User: The target, a YfiR family protein, is: MRIQFLLPLLMLTMFTNKPAHPQIHPPELLRVEVLLKLLSLNQGIDIANLDSVTIALVYDAGDSTARRQTESYRRWFSDFPNPPFRGKPLRILSFSNRALADINWPAIQAVVVLPGQANRIDAIREKCAAFKVLSMTTDSTLVSQGIAAGVTMSSSQKPEIWFNVKSLEAGGGMYRVEILQLAKQIIWE
The starting minibinder is: MSEEERKRERVRIILLRVFLKHPSLDEVEEIDELVEALREALAEAGLSSEPDTAVARLRRMYS

The predicted pose of the binder on its target:
């Protein structure tokens, strides 16, 4: 058999076997993509045994922009095609940071904390640690305050991953070391 | 920037490129496939896969 024939055939099968899914990559959806990928890589959840993957959006009801922000985040997550959860549907719920007790904590896999909630992070962090729920955000200042993972965008439109070690140690997320090395910033306290 | 910080940044850029471009992540059922792709990319670039001190601490803590 000629090597020439095998090389073209191999290249063809590589292209036909790749997902041909076109990705919509506006900055908002690229951040969502990375957040969902990080959630799927959390070894602390067993997606195969779930009926759905549930994310709770947490907003500050005292912030005059909270309704609009929450609607935007809900839309971004809902519009994300083919979430990486082994065919499990993604469910999005919304809660005020003043009503954390209303969250059914054992039934969610993650919270996404919307920007601008500096004074409420300790309460969110404590609940996430108690129930081993991954906390995530797009606001890196919240990662510094105790949210376990964050995704920001660089000036060159590349995602930057943040981890908070204290929150990971408390059981808010479990990652292979190779995944942790993706981080632009690791917060130790 | 220290030499250790520059090395970490080079490792991070290589890993991020693989992470973002990995075609099976939308279909990944196993974390091991992505981890192996990350290790292979470092080996092909001639870079050590040893984590920096900060990440090595996390490895020892089971997180």
Where do they meet?

Model: Binder helix 1 lies against target V34, K37, L41 and L182. Helices 2 and 3 cover the target stretch from R176 to Q181, with helix 3 reaching W188. All structures and binding effects here are computed, not measured.

User: Taking this as the parent, what does binder R8Y/L16A/F19S do?

Model: R8 has no stable contact, L16 grazes target P159 and L182, and F19 nestles among target V34, K37, L41 and L182. Predicted affinity falls sharply, and no reliable binding mode emerges. Replacing a ring with small, polar serine plausibly empties a hydrophobic patch, though the other substitutions may contribute.

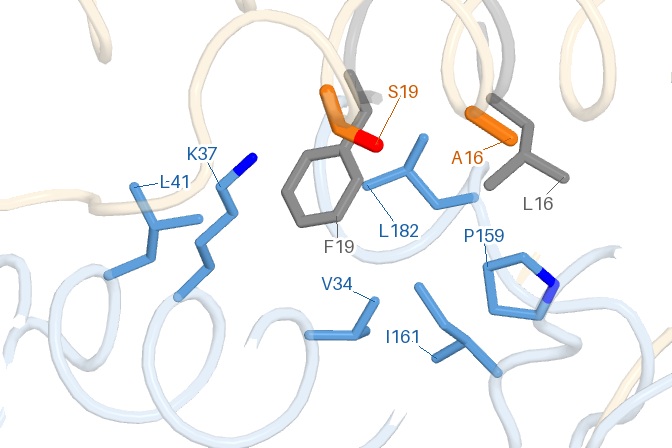
F19S and L16A near target V34, L41 and L182, with old side chains gray, new ones orange and target residues blue. Only one of the repeated predictions is pictured each time, with dashes for its possible hydrogen bonds; some don't hold up in repeat predictions, and the text doesn't count them.

User: And R12K/F19A?

Model: R12 rests on target L182, A183 and K184, while F19 fills that patch. There is a large fall in predicted affinity, with no dependable pose. Lysine keeps the charge, making the lost ring the likelier cause.

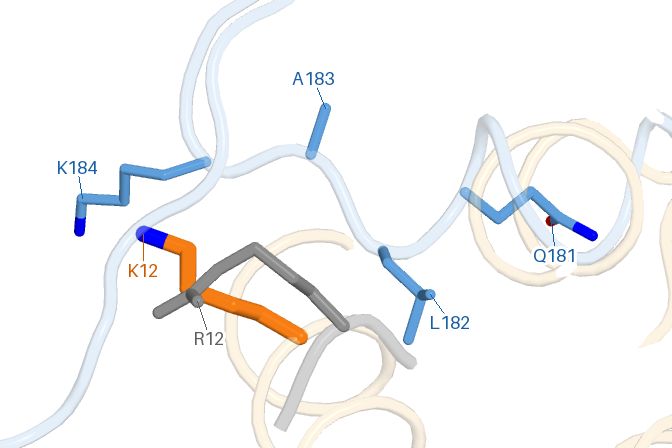
R12K beside target L182, A183 and K184.

User: What about L25K?

Model: L25, in a loop, only brushes target P84. Predicted affinity holds steady, and the parent stays. Lysine finds no lasting partner, so little seems gained or lost.

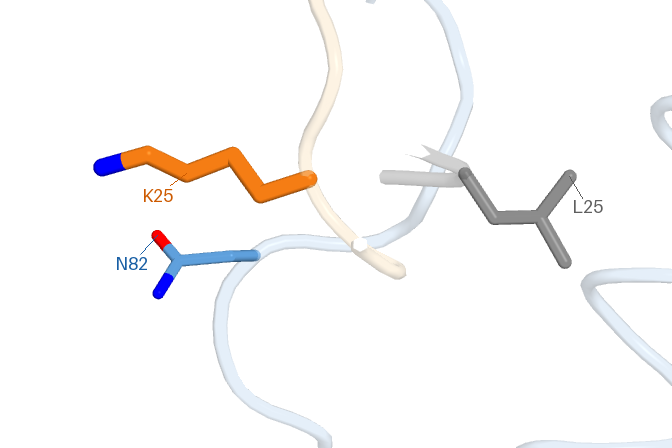
L25K near target N82.

User: How does F19Y/L20F fare?

Model: Next to F19, L20 touches target P159. Predicted affinity falls steeply, leaving the pose uncertain. Burying tyrosine's hydroxyl may be costly, or the larger F20 may crowd the site.

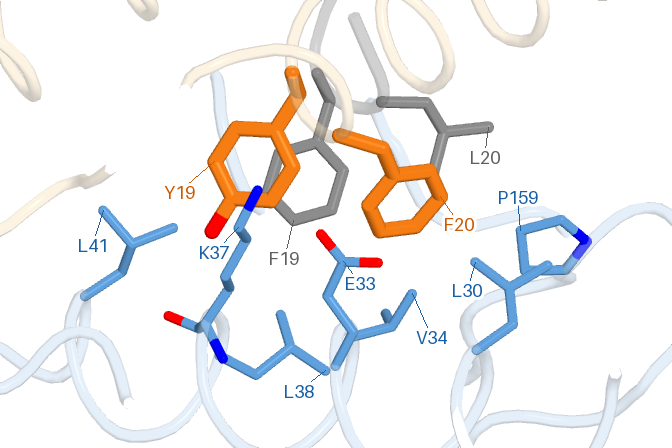
F19Y and L20F among target V34, K37, L41 and P159.

User: And R12W/D32Q?

Model: R12 sits near the like-charged target K184, and D32 in helix 2 forms a salt bridge with target R176. Predicted affinity falls heavily, and the binder cannot be placed reliably. Tryptophan's bulk or the loss of aspartate's charge could outweigh any relief from repulsion.

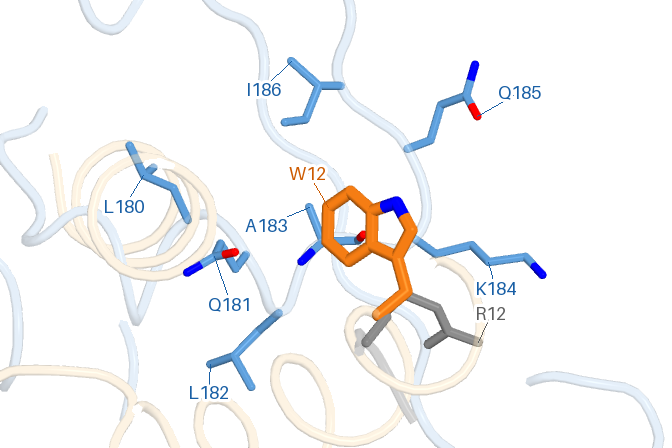
R12W beside target L182, A183 and K184.

User: What does R39N do?

Model: R39 in helix 2 pairs with target E178 but lies close to the positive target R176. Predicted affinity is essentially unchanged. N39 makes no stable contact, while binder D26 and E27 now meet target R86. Losing an attraction and a repulsion together may even out.

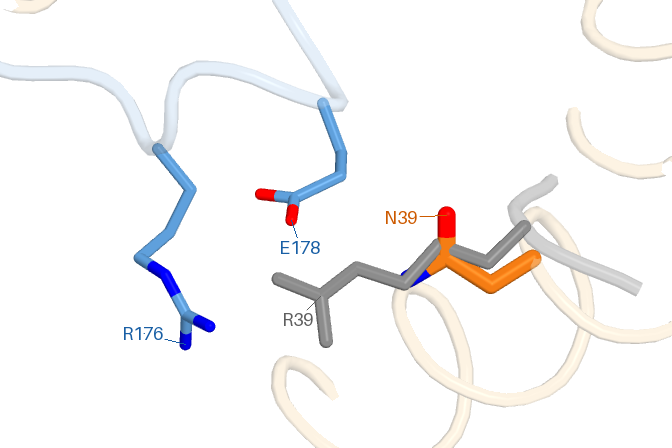
R39N near target R176 and E178.

User: And P51F?

Model: P51 in helix 3 scarcely reaches target V177. Predicted affinity rises, and this design becomes the parent. F51 lies against target E178 and Q181, probably covering their side-chain carbons in a way proline cannot, although some packing elsewhere is lost.

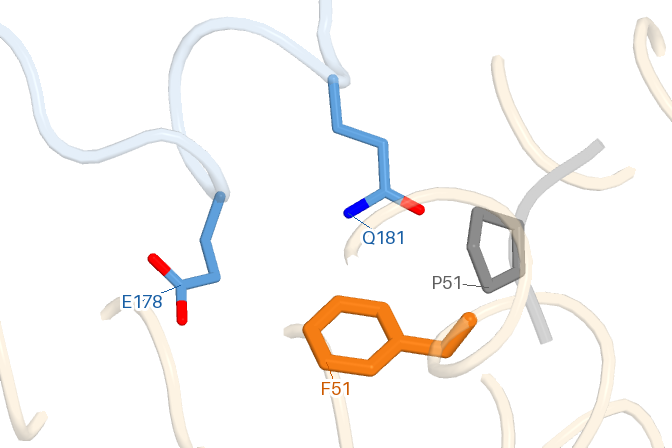
P51F beside target E178 and Q181.

User: What about L20D/K21W/L25M?

Model: In this parent, L20 touches target P159 and its backbone hydrogen-bonds to target K37. K21 has no steady partner, and L25 meets target L41. Predicted affinity falls sharply, without a trustworthy pose. Aspartate's charge may suit this packing position poorly, but its effect is not isolated.

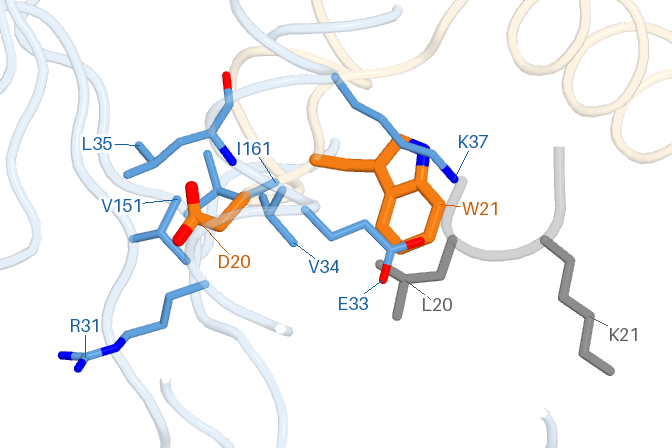
L20D and K21W near target E33, V34 and K37.

User: And F19A/Y62F?

Model: F19 contacts target K37, L41 and L182, while Y62 in helix 3 contacts target V165, E169 and L180. The fall in predicted affinity is large, and the pose is unresolved. Y62F removes only a hydroxyl, so suspicion again rests on F19A.

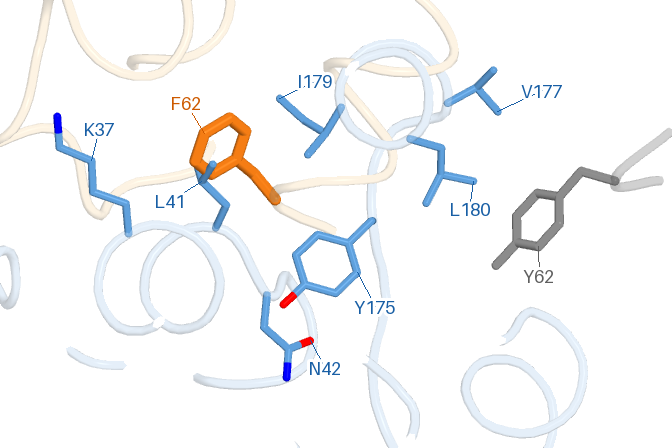
Y62F with target Y175, V177 and L180.

User: How about V28Q/F51N/Y62N?

Model: V28 in helix 2 grazes target R86, while F51 and Y62 pack as described. Predicted affinity stays about level, and the parent is kept. Q28 still only grazes, N51 loses contact, and N62 hydrogen-bonds to the backbone of target Y175. Binder D26 and E27 gain a hydrogen bond and a salt bridge, respectively, to target R86. These polar contacts may offset the lost rings.

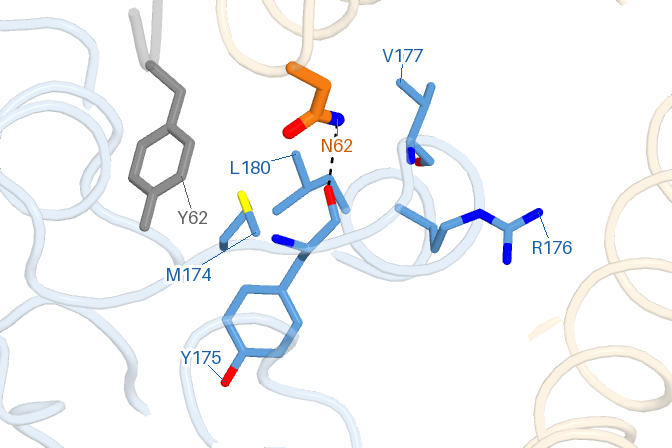
Y62N near target Y175, V177 and L180.

User: What does E9P/Y62I do?

Model: E9 forms a salt bridge with target K184, and Y62 rests on target V165, E169 and L180. Predicted affinity falls far below the parent's, with no reliable pose. Proline removes the charge and may distort helix 1, while branched isoleucine may fit poorly.

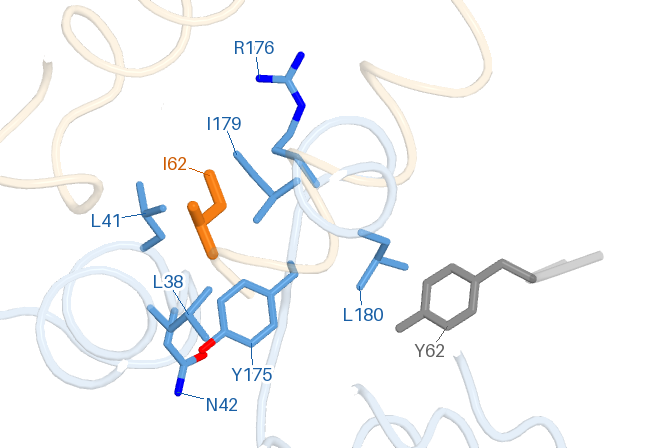
Y62I with target Y175, I179 and L180.

User: And H22F/L38F?

Model: The backbone of loop residue H22 bonds to target K37, and binder L38 in helix 2 just reaches target E178 and L182. Predicted affinity rises greatly, making this the parent. F22 keeps the backbone bond, while F38 settles against target I179 and L182. Better filling of that hydrophobic space is a plausible reason, though neither substitution is tested alone.

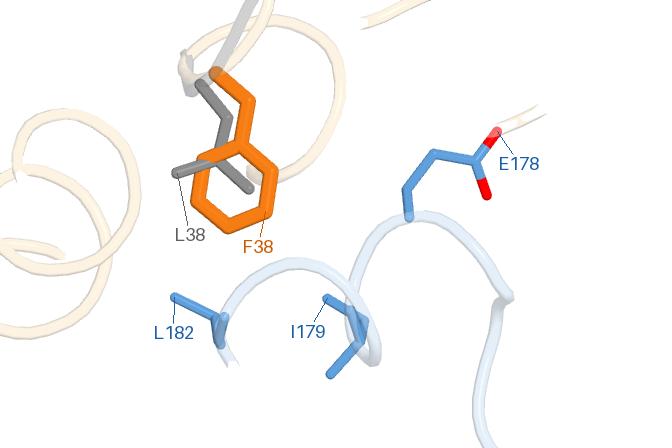
Binder L38F beside target E178, I179 and L182.

User: What about L34F?

Model: L34 in helix 2 leans on target L41. Here predicted affinity falls. F34 keeps that contact and adds target I179, so the contacts do not explain the result; the ring may strain nearby packing.

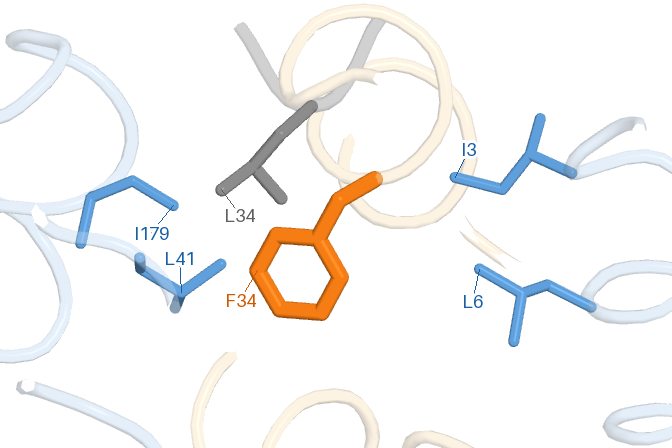
L34F near target L41 and I179.

User: And F19L/V55E?

Model: F19 now touches target V34, K37, L38, L41 and L182, and V55 in helix 3 touches target E178 and Q181. Predicted affinity barely moves, so the parent stays. L19 retains target K37 and L182, and binder L15 also reaches L182, suggesting leucine is an adequate hydrophobic replacement. E55 lies against target E178 despite their like charges.

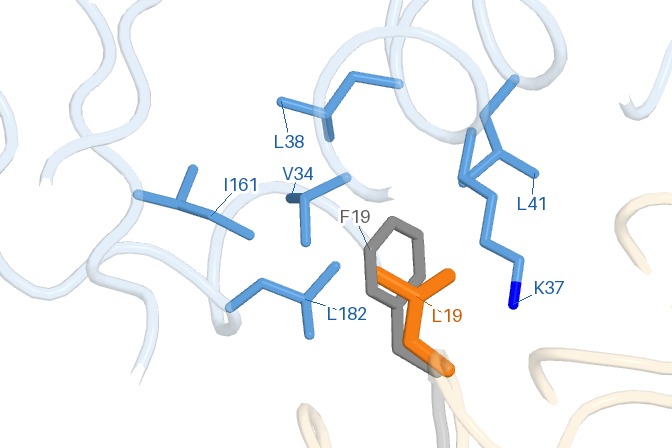
F19L among target V34, K37, L41 and L182.

User: How does F19L/E27T/V55E compare?

Model: F19 and V55 start as before, and loop residue E27 forms a salt bridge with target R86. Predicted affinity rises, and all three substitutions carry forward. L19 and E55 sit as in the previous design, while T27 has no steady contact. Binder L20 gains target E33, and binder D26 gains target I47. Only E27T separates the two designs, so it appears to help in this setting, perhaps by letting the loop resettle, though the contacts give no clear reason.

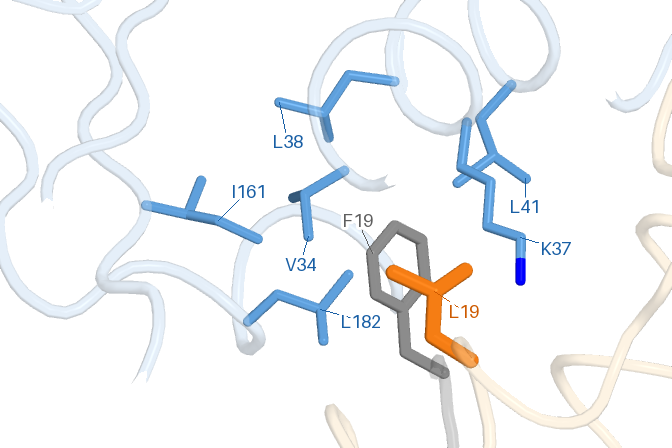
F19L with target K37, L41 and L182.

User: And L34F on this parent?

Model: L34 still rests on target L41. Predicted affinity falls steeply. F34 has no stable target contact, and binder F38 loses target I179, suggesting that rings one helical turn apart compete for room.

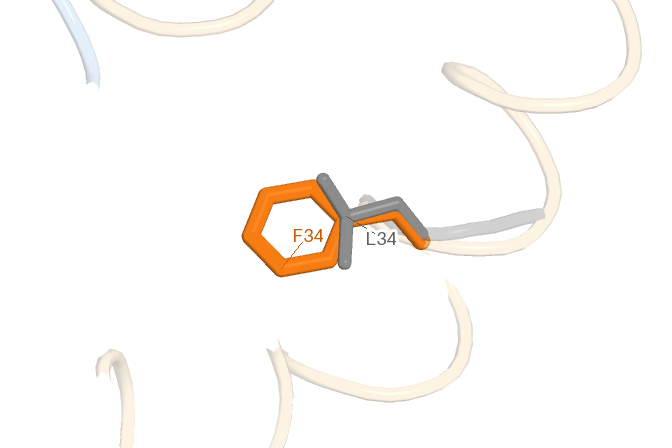
L34F, with no target residue close enough to be drawn.

User: Which design ranks highest overall?

Model: The one carrying F19L/H22F/E27T/L38F/P51F/V55E, with a confidently modelled interface and predicted affinity far above the start's.
Its sequence is: MSEEERKRERVRIILLRVLLKFPSLDTVEEIDELVEAFREALAEAGLSSEFDTAEARLRRMYS

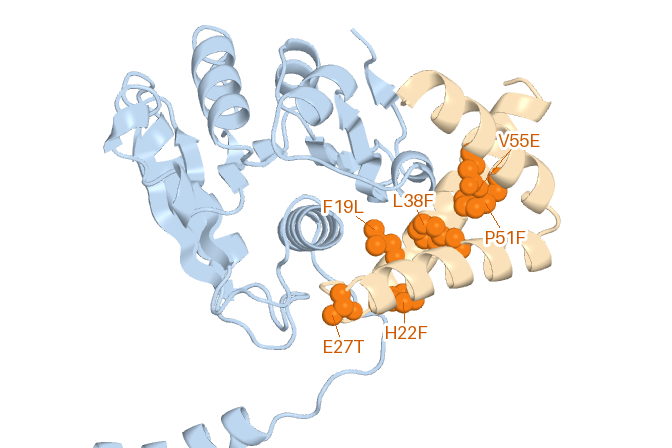
The whole complex, with the target pale blue, the binder pale orange and side chains that differ from the start as orange spheres.

User: What does this target want from a binder?

Model: The predictions favor well-fitted hydrophobic side chains over target L41, I179 and L182: phenylalanine or leucine at binder position 19, leucine at 34, and phenylalanine at 38, tested only together with F22. Phenylalanine also beats proline at 51, against target E178 and Q181, although polar contacts elsewhere may compensate for its absence.

Around that core, the best model has backbone hydrogen bonds to target K37, salt bridges from binder D26, E30 and D32 to target R86 or R176, and binder L58 and Y62 against target L180.

The predictions argue against phenylalanine at 34 and, less directly, serine, alanine or tyrosine at 19. Proline in helix 1, aspartate or phenylalanine at 20, and R12W/D32Q also warrant caution, though that evidence comes only from combined substitutions.